Designing an antibody Fv against RimM

The most distinctive residue of this site was a target lysine, which the starting antibody held with backbone hydrogen bonds and flanked with nonpolar side chains. The target was ribosome maturation factor RimM from Bacteroidota. Every structure and binding effect described here was computed, and none was measured.

Target sequence: MDKKDYYFLGKITKTSGFNGNLMFFFDVDDTTPYIDLEAVFVELGAKGFIPFVIEKISFRHNNTAIVKLADIETNEDAVSLIGCDLFLPLAFLPPLKGKKFYFHEIMGFSIIDKNQGDIGFVTDVLDNTSQPVFVINKDNDEILVPMTDEIILNVDRENKVIEIEAPEGLIDIYLNK

Starting Fv: VH: QVQLVQSGAEVKKPGSSVKVSCKASGGRFRFAEYSWVRQAPGQGLEWMGSIIPILGTPNYAQKFQGRVTITADESTSTAYMELSSLRSEDTAVYYCARAKAIRFAHWGQGTLVTVSS VL: DIQMTQSPSSVSASVGDRVTITCRASQGIDDFLNWYQQKPGKAPKLLIYAASKLASGVPSRFSGSGSGTDFTLTISSLQPEDFATYYCQQAYIDYTFGQGTKVEIK

Structure prediction before any mutation:
Amino acid sequence: MDKKDYYFLGKITKTSGFNGNLMFFFDVDDTTPYIDLEAVFVELGAKGFIPFVIEKISFRHNNTAIVKLADIETNEDAVSLIGCDLFLPLAFLPPLKGKKFYFHEIMGFSIIDKNQGDIGFVTDVLDNTSQPVFVINKDNDEILVPMTDEIILNVDRENKVIEIEAPEGLIDIYLNK
Amino acid sequence: QVQLVQSGAEVKKPGSSVKVSCKASGGRFRFAEYSWVRQAPGQGLEWMGSIIPILGTPNYAQKFQGRVTITADESTSTAYMELSSLRSEDTAVYYCARAKAIRFAHWGQGTLVTVSS
Amino acid sequence: DIQMTQSPSSVSASVGDRVTITCRASQGIDDFLNWYQQKPGKAPKLLIYAASKLASGVPSRFSGSGSGTDFTLTISSLQPEDFATYYCQQAYIDYTFGQGTKVEIK
Repeated sequence: MDKKDYYFLGKITKTSGFNGNLMFFFDVDDTTPYIDLEAVFVELGAKGFIPFVIEKISFRHNNTAIVKLADIETNEDAVSLIGCDLFLPLAFLPPLKGKKFYFHEIMGFSIIDKNQGDIGFVTDVLDNTSQPVFVINKDNDEILVPMTDEIILNVDRENKVIEIEAPEGLIDIYLNK
Repeated sequence: QVQLVQSGAEVKKPGSSVKVSCKASGGRFRFAEYSWVRQAPGQGLEWMGSIIPILGTPNYAQKFQGRVTITADESTSTAYMELSSLRSEDTAVYYCARAKAIRFAHWGQGTLVTVSS
Repeated sequence: DIQMTQSPSSVSASVGDRVTITCRASQGIDDFLNWYQQKPGKAPKLLIYAASKLASGVPSRFSGSGSGTDFTLTISSLQPEDFATYYCQQAYIDYTFGQGTKVEIK
């Protein structure tokens, strides 16, 4: 499994006490999904992402947690992990339903417009503004469509299709029509 | 505390397949790496491949790519290794091992597979 | 593939002797090197991990050293129960074992 199948979770910042406990920082907007986290992947240099079983996790303020890793029994072993980055497989993300989705989930989905039909595949999402935008590629054309509730009609995860109704003329701008 | 118990010895004919099981107890099966290592009589240890059950995708040594299938069943906490197209040189003891991070801290008792005509 | 070469292939020594086993990697592997002991008819047992860290329950007469490509396992005072074959293992890219070193008591 390669690096693109994982998402960055946070970092091991220091030891907590002398019994092998560690302080994790979670670089996430919401720590609620991780309250009962059972395992985490630690990046160990060229070896890559190594799974560690979480024996106990106790969240504090500021997106930090005190964590006991099952296989870390000595303070020396715990100290060796300070500064390591933490990852989880993308498959660990809870599935979303309806018109809600993770941006990574929809990469490669086909976009079917109600009026224009198949306008290509999602290759990226531009989310550097208040309005996320699909980047859709068909042959040599790149089509940008706002991700709004009005435009998105349906998400068919089984067939990997997003149905949309783009505003009149929008798609034609990118197709030189 | 972690224990690995393997299936019993097998005698096989050339060209057939063998599937060895490794039942784990005393740990969290789905999040650990399980490796298969074989040892021919009088020979050294040879890593064959591994699996992390929650990820589902095995990693194979190149020598065994195409002949070995490693799987895991979370409902029974059991790892499996299947080796096909058996030859006499596949006669060996087959071990499963559970990694503690990247070191093989726990080993099964071994399964002798004898391939003879 | 990273090849692991052990030396010597066998050694005969007396109880109390210092025994040194070397392991060489075909490329740099940092300290991603483990040592195992195997007695006849038994599964291997972890002795040393991360080149120099002693596994739980392993006597202090065993020690490991090295980094990069050259590694050493030392038994400071050989005991009768140390008759075994010893294997190094790289864990840098996948896993590869050395061919083994058999320790025999005279």

Numbering runs sequentially along each chain. Antibody residues carry a VH or VL label, and unlabelled residues belong to RimM.

That lysine, Lys47, bonded to the backbone of VL Ala91 and VL Asp94 and lay against VL Phe32 and VH Ile102. The VH loops covered a nonpolar surface that included Phe41, Pro51 and Phe52, while basic side chains from both chains met Glu38, Glu73 and Asp77. Each variant was built on and compared with the current lead, initially the starting Fv.

The first variant, VH Ile52→Tyr in CDR-H2, ranked far worse. The isoleucine had rested against Pro51, and with tyrosine the complex could not be modelled with confidence. A large aromatic ring may not have fitted beside the proline, though there was no reliable structure to confirm it.

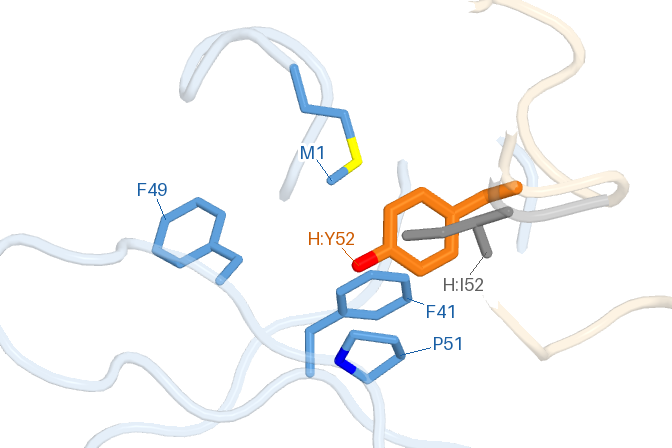
VH Ile52→Tyr is shown with the old side chain gray, the new one orange, and target Met1, Phe41, Phe49 and Pro51 blue. These views use one predicted model apiece and draw its polar contacts as dashes; some don't hold up in repeat predictions, and the text doesn't count them.

VL Lys53→Arg, in CDR-L2, was predicted to bind more tightly. Lysine had touched Glu76 and formed a salt bridge with Asp77, and arginine kept these contacts while adding a salt bridge to Glu76. Its broad guanidinium group probably spanned the neighboring carboxylates of this helix better than an amine could. This variant became the current lead.

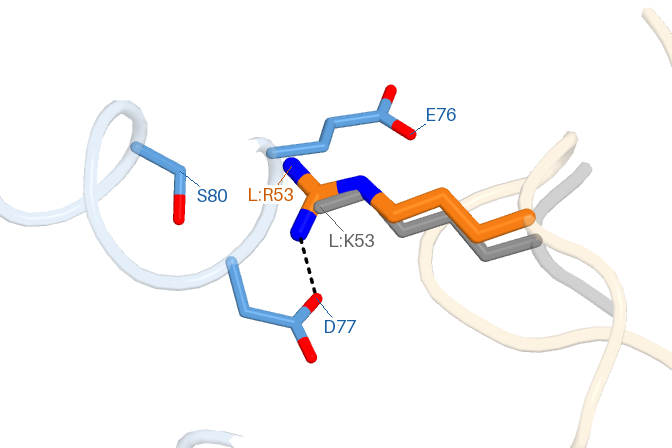
VL Lys53→Arg is shown with target Glu76, Asp77 and Ser80.

Pairing VH Ile52→Gly with VL Tyr95→Asn was computed to be strongly unfavorable. Glycine gave up the Pro51 contact, and its neighbors shifted: VH Ile54 reached Phe41, and VH Leu55 left Phe41 for Tyr6. In CDR-L3, the asparagine hydrogen-bonded to Lys47, which the tyrosine had only grazed. Lost packing in CDR-H2 was a plausible cause, but the swaps were not separated.

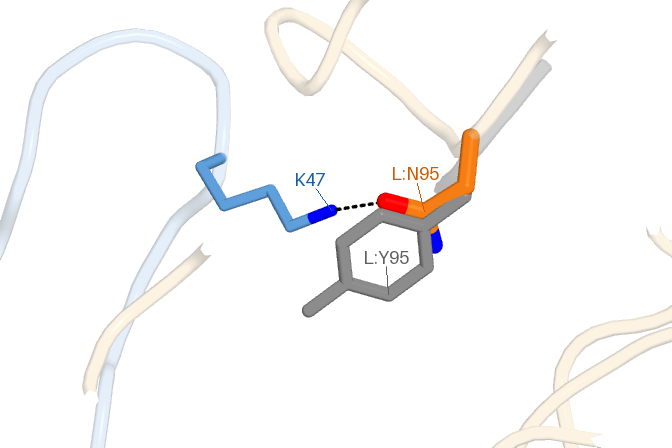
VL Tyr95→Asn is shown with target Lys47.

With VH Arg28→Ala in CDR-H1, the ranking was essentially unchanged. Alanine still touched Val53 but could not keep the salt bridge to Glu38. That charge pair apparently added little, as often happens when water competes for both partners. The current lead kept its arginine.

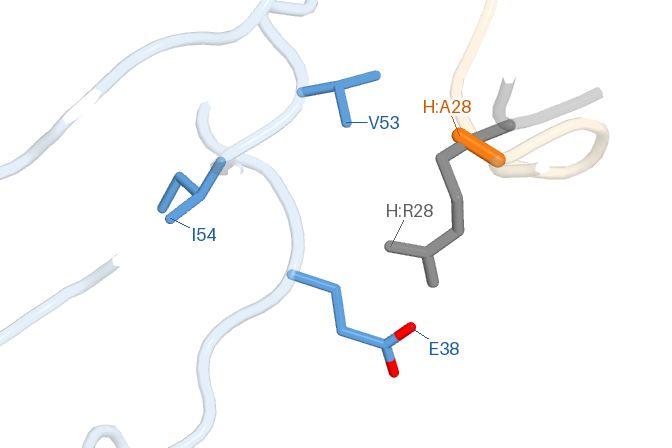
VH Arg28→Ala is shown with target Glu38, Val53 and Ile54.

VH Ile52→Ala was predicted to destabilize the complex severely. Trimming the side chain that had leaned on Pro51 left no trustworthy binding arrangement. Since both smaller and larger replacements had fared badly, the position seemed to need something close to isoleucine's size and shape.

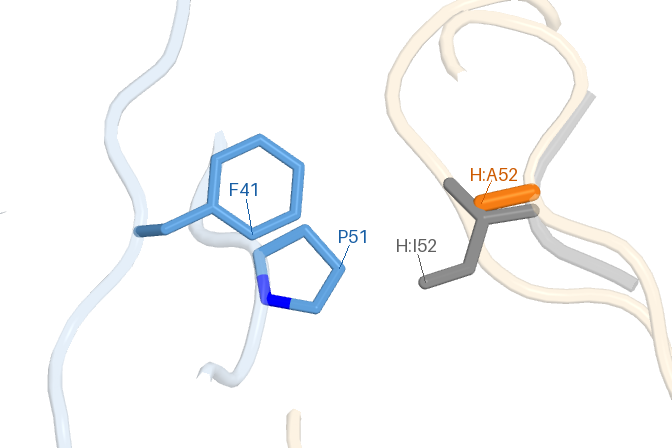
VH Ile52→Ala is shown with target Phe41 and Pro51.

A variant carrying VH Ala101→Leu and VL Phe32→Leu ranked far worse. In the current lead, the CDR-H3 alanine sat against Phe52, and the CDR-L1 phenylalanine lay along Leu44 and Lys47. The variant's placement was too uncertain to read new contacts, so crowding at Phe52 and loss of the ring beside Lys47 both remained possible explanations.

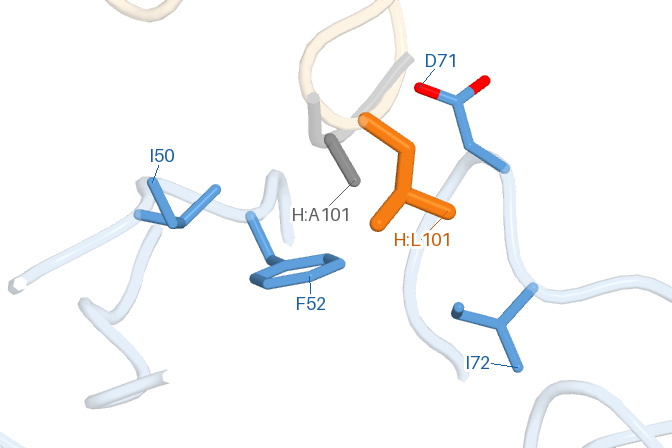
VH Ala101→Leu is shown with target Ile50, Phe52, Asp71 and Ile72.

Together, VH Phe31→Tyr and VH Leu55→Val were predicted to stabilize the complex. In CDR-H1, tyrosine preserved the ring's contacts with Glu38, Ala39 and Phe92, reached Val53 and hydrogen-bonded to Glu38. In CDR-H2, the shorter valine kept Phe41 but let go of Met1 and Pro89. A hydroxyl-bearing ring suits a nonpolar patch bordered by an acid, although the gain could not be assigned to either swap alone. Both entered the current lead.

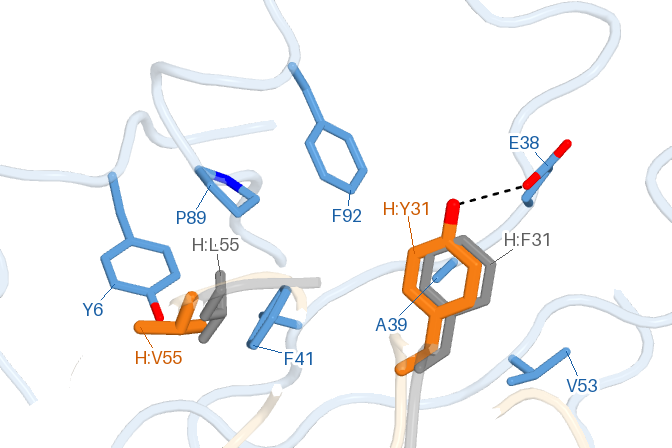
VH Phe31→Tyr and VH Leu55→Val are shown with target Tyr6, Glu38, Ala39, Phe41, Val53, Pro89 and Phe92.

The CDR-L3 swaps VL Tyr92→Trp and VL Asp94→Ile left predicted binding about the same. Tryptophan extended the Ala46 contact to Gly45, and both positions kept their backbone hydrogen bonds to Lys47, though VL Ala91 lost its own. Bonding through the main chain may explain why such different side chains were tolerated. Neither swap was kept.

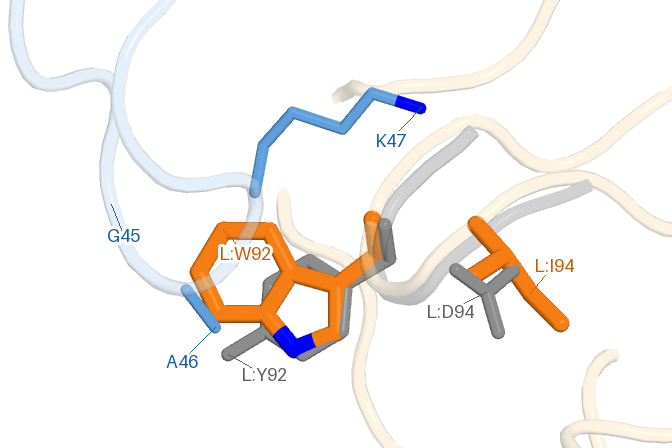
VL Tyr92→Trp and VL Asp94→Ile are shown with target Gly45, Ala46 and Lys47.

For VH Tyr31→Ser with VL Tyr95→Phe, the prediction was much weaker binding. No dependable model of the complex emerged. Serine lacked the ring that had covered Ala39, Val53 and Phe92, and phenylalanine lacked the hydroxyl of VL Tyr95, a residue that hydrogen-bonded to Lys47 in the current lead. Either loss could have mattered.

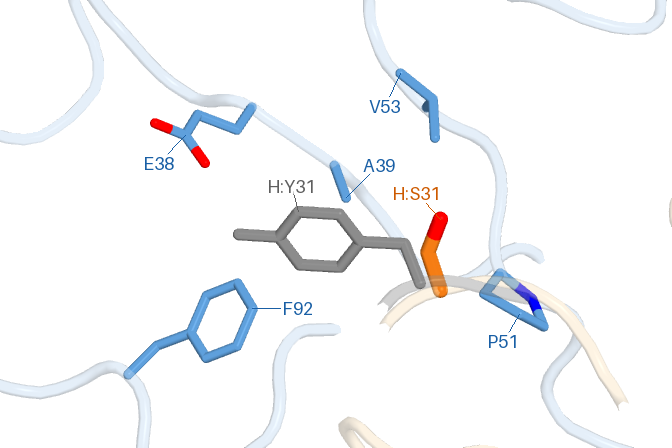
VH Tyr31→Ser is overlaid on the earlier design's pose, with target Glu38, Ala39, Pro51, Val53 and Phe92.

VH Arg103→His combined with VL Arg53→Asn was computed to be highly unfavorable. The CDR-H3 arginine had paired with Glu73 and bonded to the backbone of Asp71, while the VL arginine had bridged Glu76 and Asp77. Neither replacement held a lasting contact, and VL Tyr49 no longer packed against Asp77. Shorter, largely neutral side chains seemed a poor match for this acidic stretch.

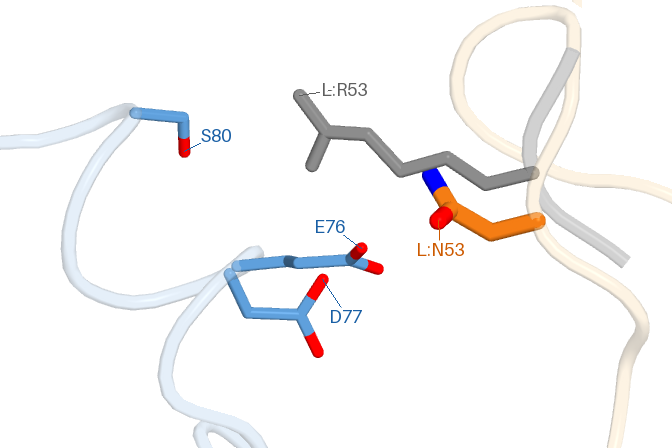
VL Arg53→Asn is shown with target Glu76, Asp77 and Ser80.

The variant with VH Ala101→Phe and VL Tyr95→Trp ranked worse. Phenylalanine reached beyond Phe52 to Leu44, Ile72, Asp77 and Leu81, and VH Arg98 gained a salt bridge with Asp71. However, tryptophan only brushed Lys47, VL Asp94 lost its bond to that lysine, VH Ile102 left Ile50, and VH Arg103 released the Asp71 backbone. The added contacts apparently did not repay the disturbance to existing ones.

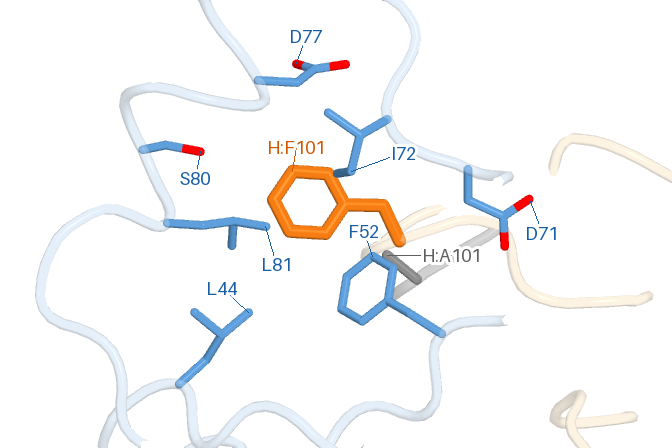
VH Ala101→Phe is shown with target Leu44, Phe52, Asp71, Ile72, Asp77, Ser80 and Leu81.

VH Tyr31→Ile plus VH Ala101→Arg was predicted to bind far more weakly. Isoleucine retained only Ala39 of the tyrosine's partners. Arginine lay against Ile50 and Phe52, but VH Lys100 and VH Arg103 lost their salt bridges to Glu73, perhaps because the extra bulk and charge unsettled CDR-H3. New contacts elsewhere, including a hydrogen bond from VH Thr57 to Asp5, did not compensate.

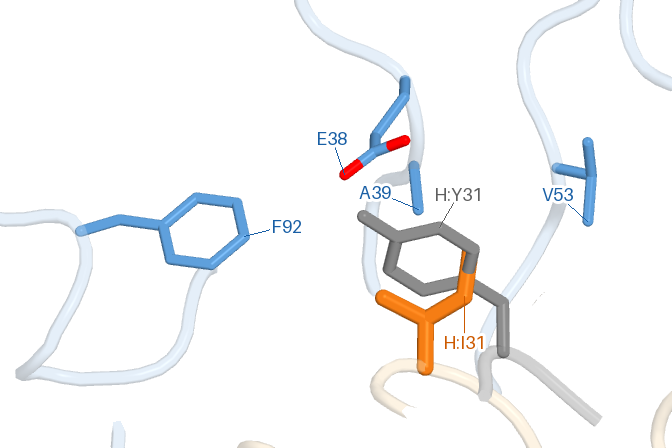
VH Tyr31→Ile is shown with target Glu38, Ala39, Val53 and Phe92.

Introducing VH Tyr31→Met and VL Phe32→Trp was predicted to destabilize the complex greatly. The Fv could not be placed reliably, leaving only chemical inference. Methionine could not reproduce the tyrosine's hydrogen bond to Glu38, and tryptophan may have been too wide for the space beside Leu44 and Lys47.

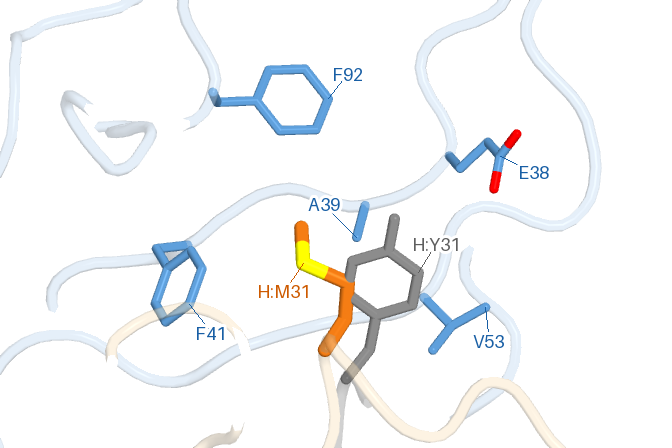
VH Tyr31→Met is shown with target Glu38, Ala39, Phe41, Val53 and Phe92.

VH Tyr31→Phe, joined by the framework swap VL Tyr49→Lys, ranked far worse. The restored phenylalanine lost the Glu38 hydrogen bond and the Val53 contact. Lysine replaced the VL tyrosine's packing and hydrogen bond at Asp77 with a salt bridge, while the bridges from VL Arg53 to Glu76 and from VH Arg103 to Glu73 disappeared. Another positive charge may have competed with those already present, but its effect was not isolated.

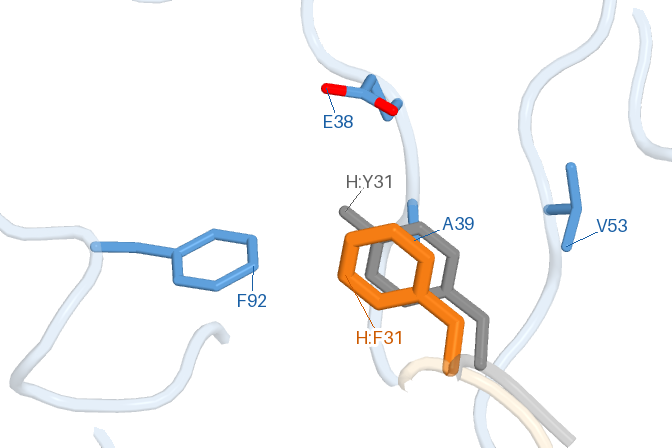
VH Tyr31→Phe is shown with target Glu38, Ala39, Val53 and Phe92.

The combination of VH Lys100→Tyr and VL Phe32→Ile was computed to be very unfavorable. It removed a lysine that had touched Asp71 and paired with Glu73, along with the ring against Leu44 and Lys47. With no convincing bound structure, the contacts could not show which change cost more.

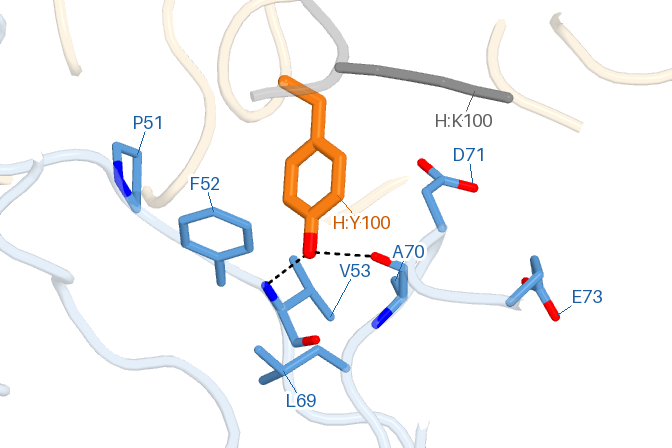
VH Lys100→Tyr is shown with target Pro51, Phe52, Val53, Leu69, Ala70, Asp71 and Glu73.

With VH Tyr31→Arg and VL Phe32→Ala, the Fv was predicted to bind much more weakly. Its position on RimM was again unresolved. Arginine might in principle have paired with Glu38, but the variant removed aromatic packing from both the Ala39 patch and the flank of Lys47, probably too much for a charge to offset.

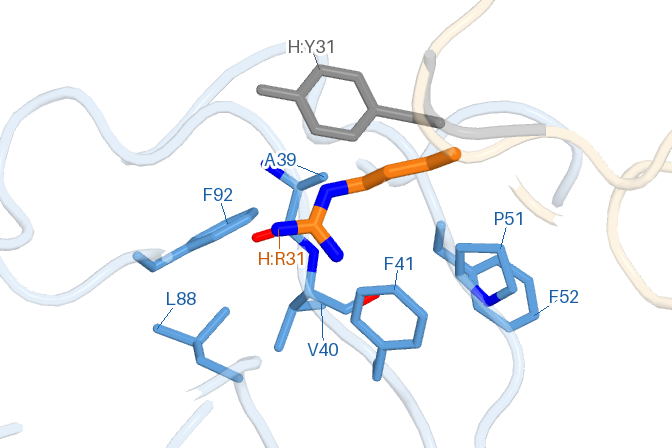
VH Tyr31→Arg is overlaid on the earlier design's pose, with target Ala39, Val40, Phe41, Pro51, Phe52, Leu88 and Phe92.

VH Ile54→Trp together with VL Ala55→Glu ranked better. The CDR-H2 isoleucine had touched Phe92, whereas tryptophan spread across Ala39, Val40, Phe41, Leu88 and Pro89. The CDR-L2 position made no persistent target contact before or after. Hydrogen bonds were lost from VH Arg103 to Asp71, and from VL Tyr92 and VL Tyr95 to Lys47. Covering nonpolar strand surface with the indole was the likelier source of the gain, though an indirect effect of the glutamate could not be excluded. Both swaps were kept.

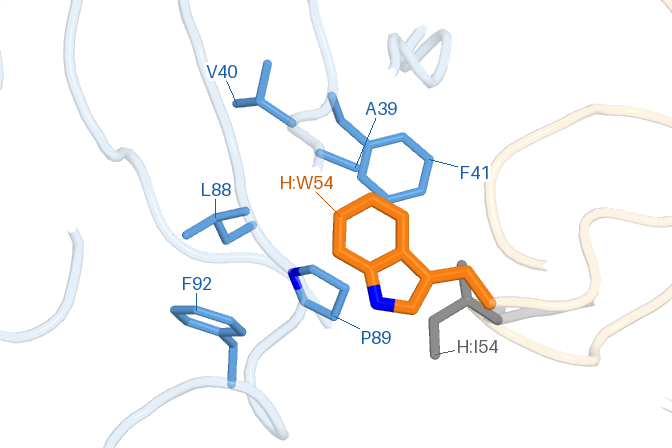
VH Ile54→Trp is shown with target Ala39, Val40, Phe41, Leu88, Pro89 and Phe92.

That variant was the best overall, with a confidently modelled interface, and it ranked far better than the starting Fv. It carried VH Phe31→Tyr, VH Ile54→Trp, VH Leu55→Val, VL Lys53→Arg and VL Ala55→Glu.

Final Fv: VH: QVQLVQSGAEVKKPGSSVKVSCKASGGRFRYAEYSWVRQAPGQGLEWMGSIIPWVGTPNYAQKFQGRVTITADESTSTAYMELSSLRSEDTAVYYCARAKAIRFAHWGQGTLVTVSS VL: DIQMTQSPSSVSASVGDRVTITCRASQGIDDFLNWYQQKPGKAPKLLIYAASRLESGVPSRFSGSGSGTDFTLTISSLQPEDFATYYCQQAYIDYTFGQGTKVEIK

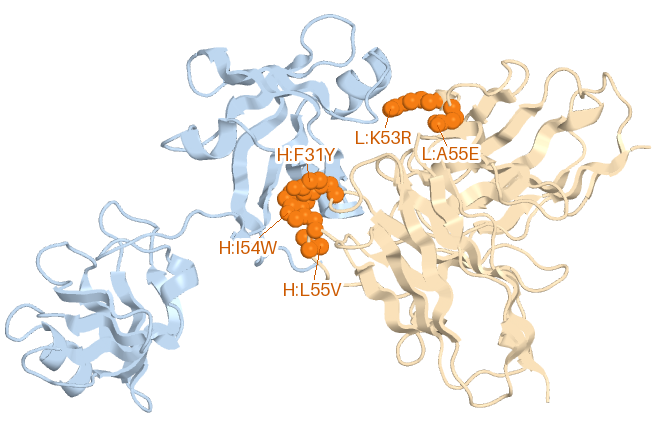
The whole final complex is shown with RimM pale blue, the Fv pale orange, and side chains that differ from the start as orange spheres.

On RimM's nonpolar strands, the predictions favored closely fitted side chains: VH Ile52 against Pro51, the small VH Ala101 against Phe52, VH Tyr31 beside Glu38, and VH Trp54 with VH Val55 over Phe41. At the acidic helix they favored VL Arg53 alongside VL Tyr49, with basic VH Lys100 and VH Arg103 retained in CDR-H3. Around Lys47 they favored the ring of VL Phe32 and hydrogen bonds from the CDR-L3 backbone. Of these preferences, only VH Ile52 and VL Arg53 rested on single swaps, so the others were less certain.

VH Arg28, VL Tyr92 and VL Asp94 tolerated the replacements tried. The predictions argued against resizing VH Ile52 and, from paired swaps, against enlarging VH Ala101, replacing VH Tyr31, VL Phe32, VL Tyr49 or VL Tyr95, and removing the positive charges facing the acidic stretch. A new salt bridge or a larger contact patch did not by itself ensure tighter predicted binding.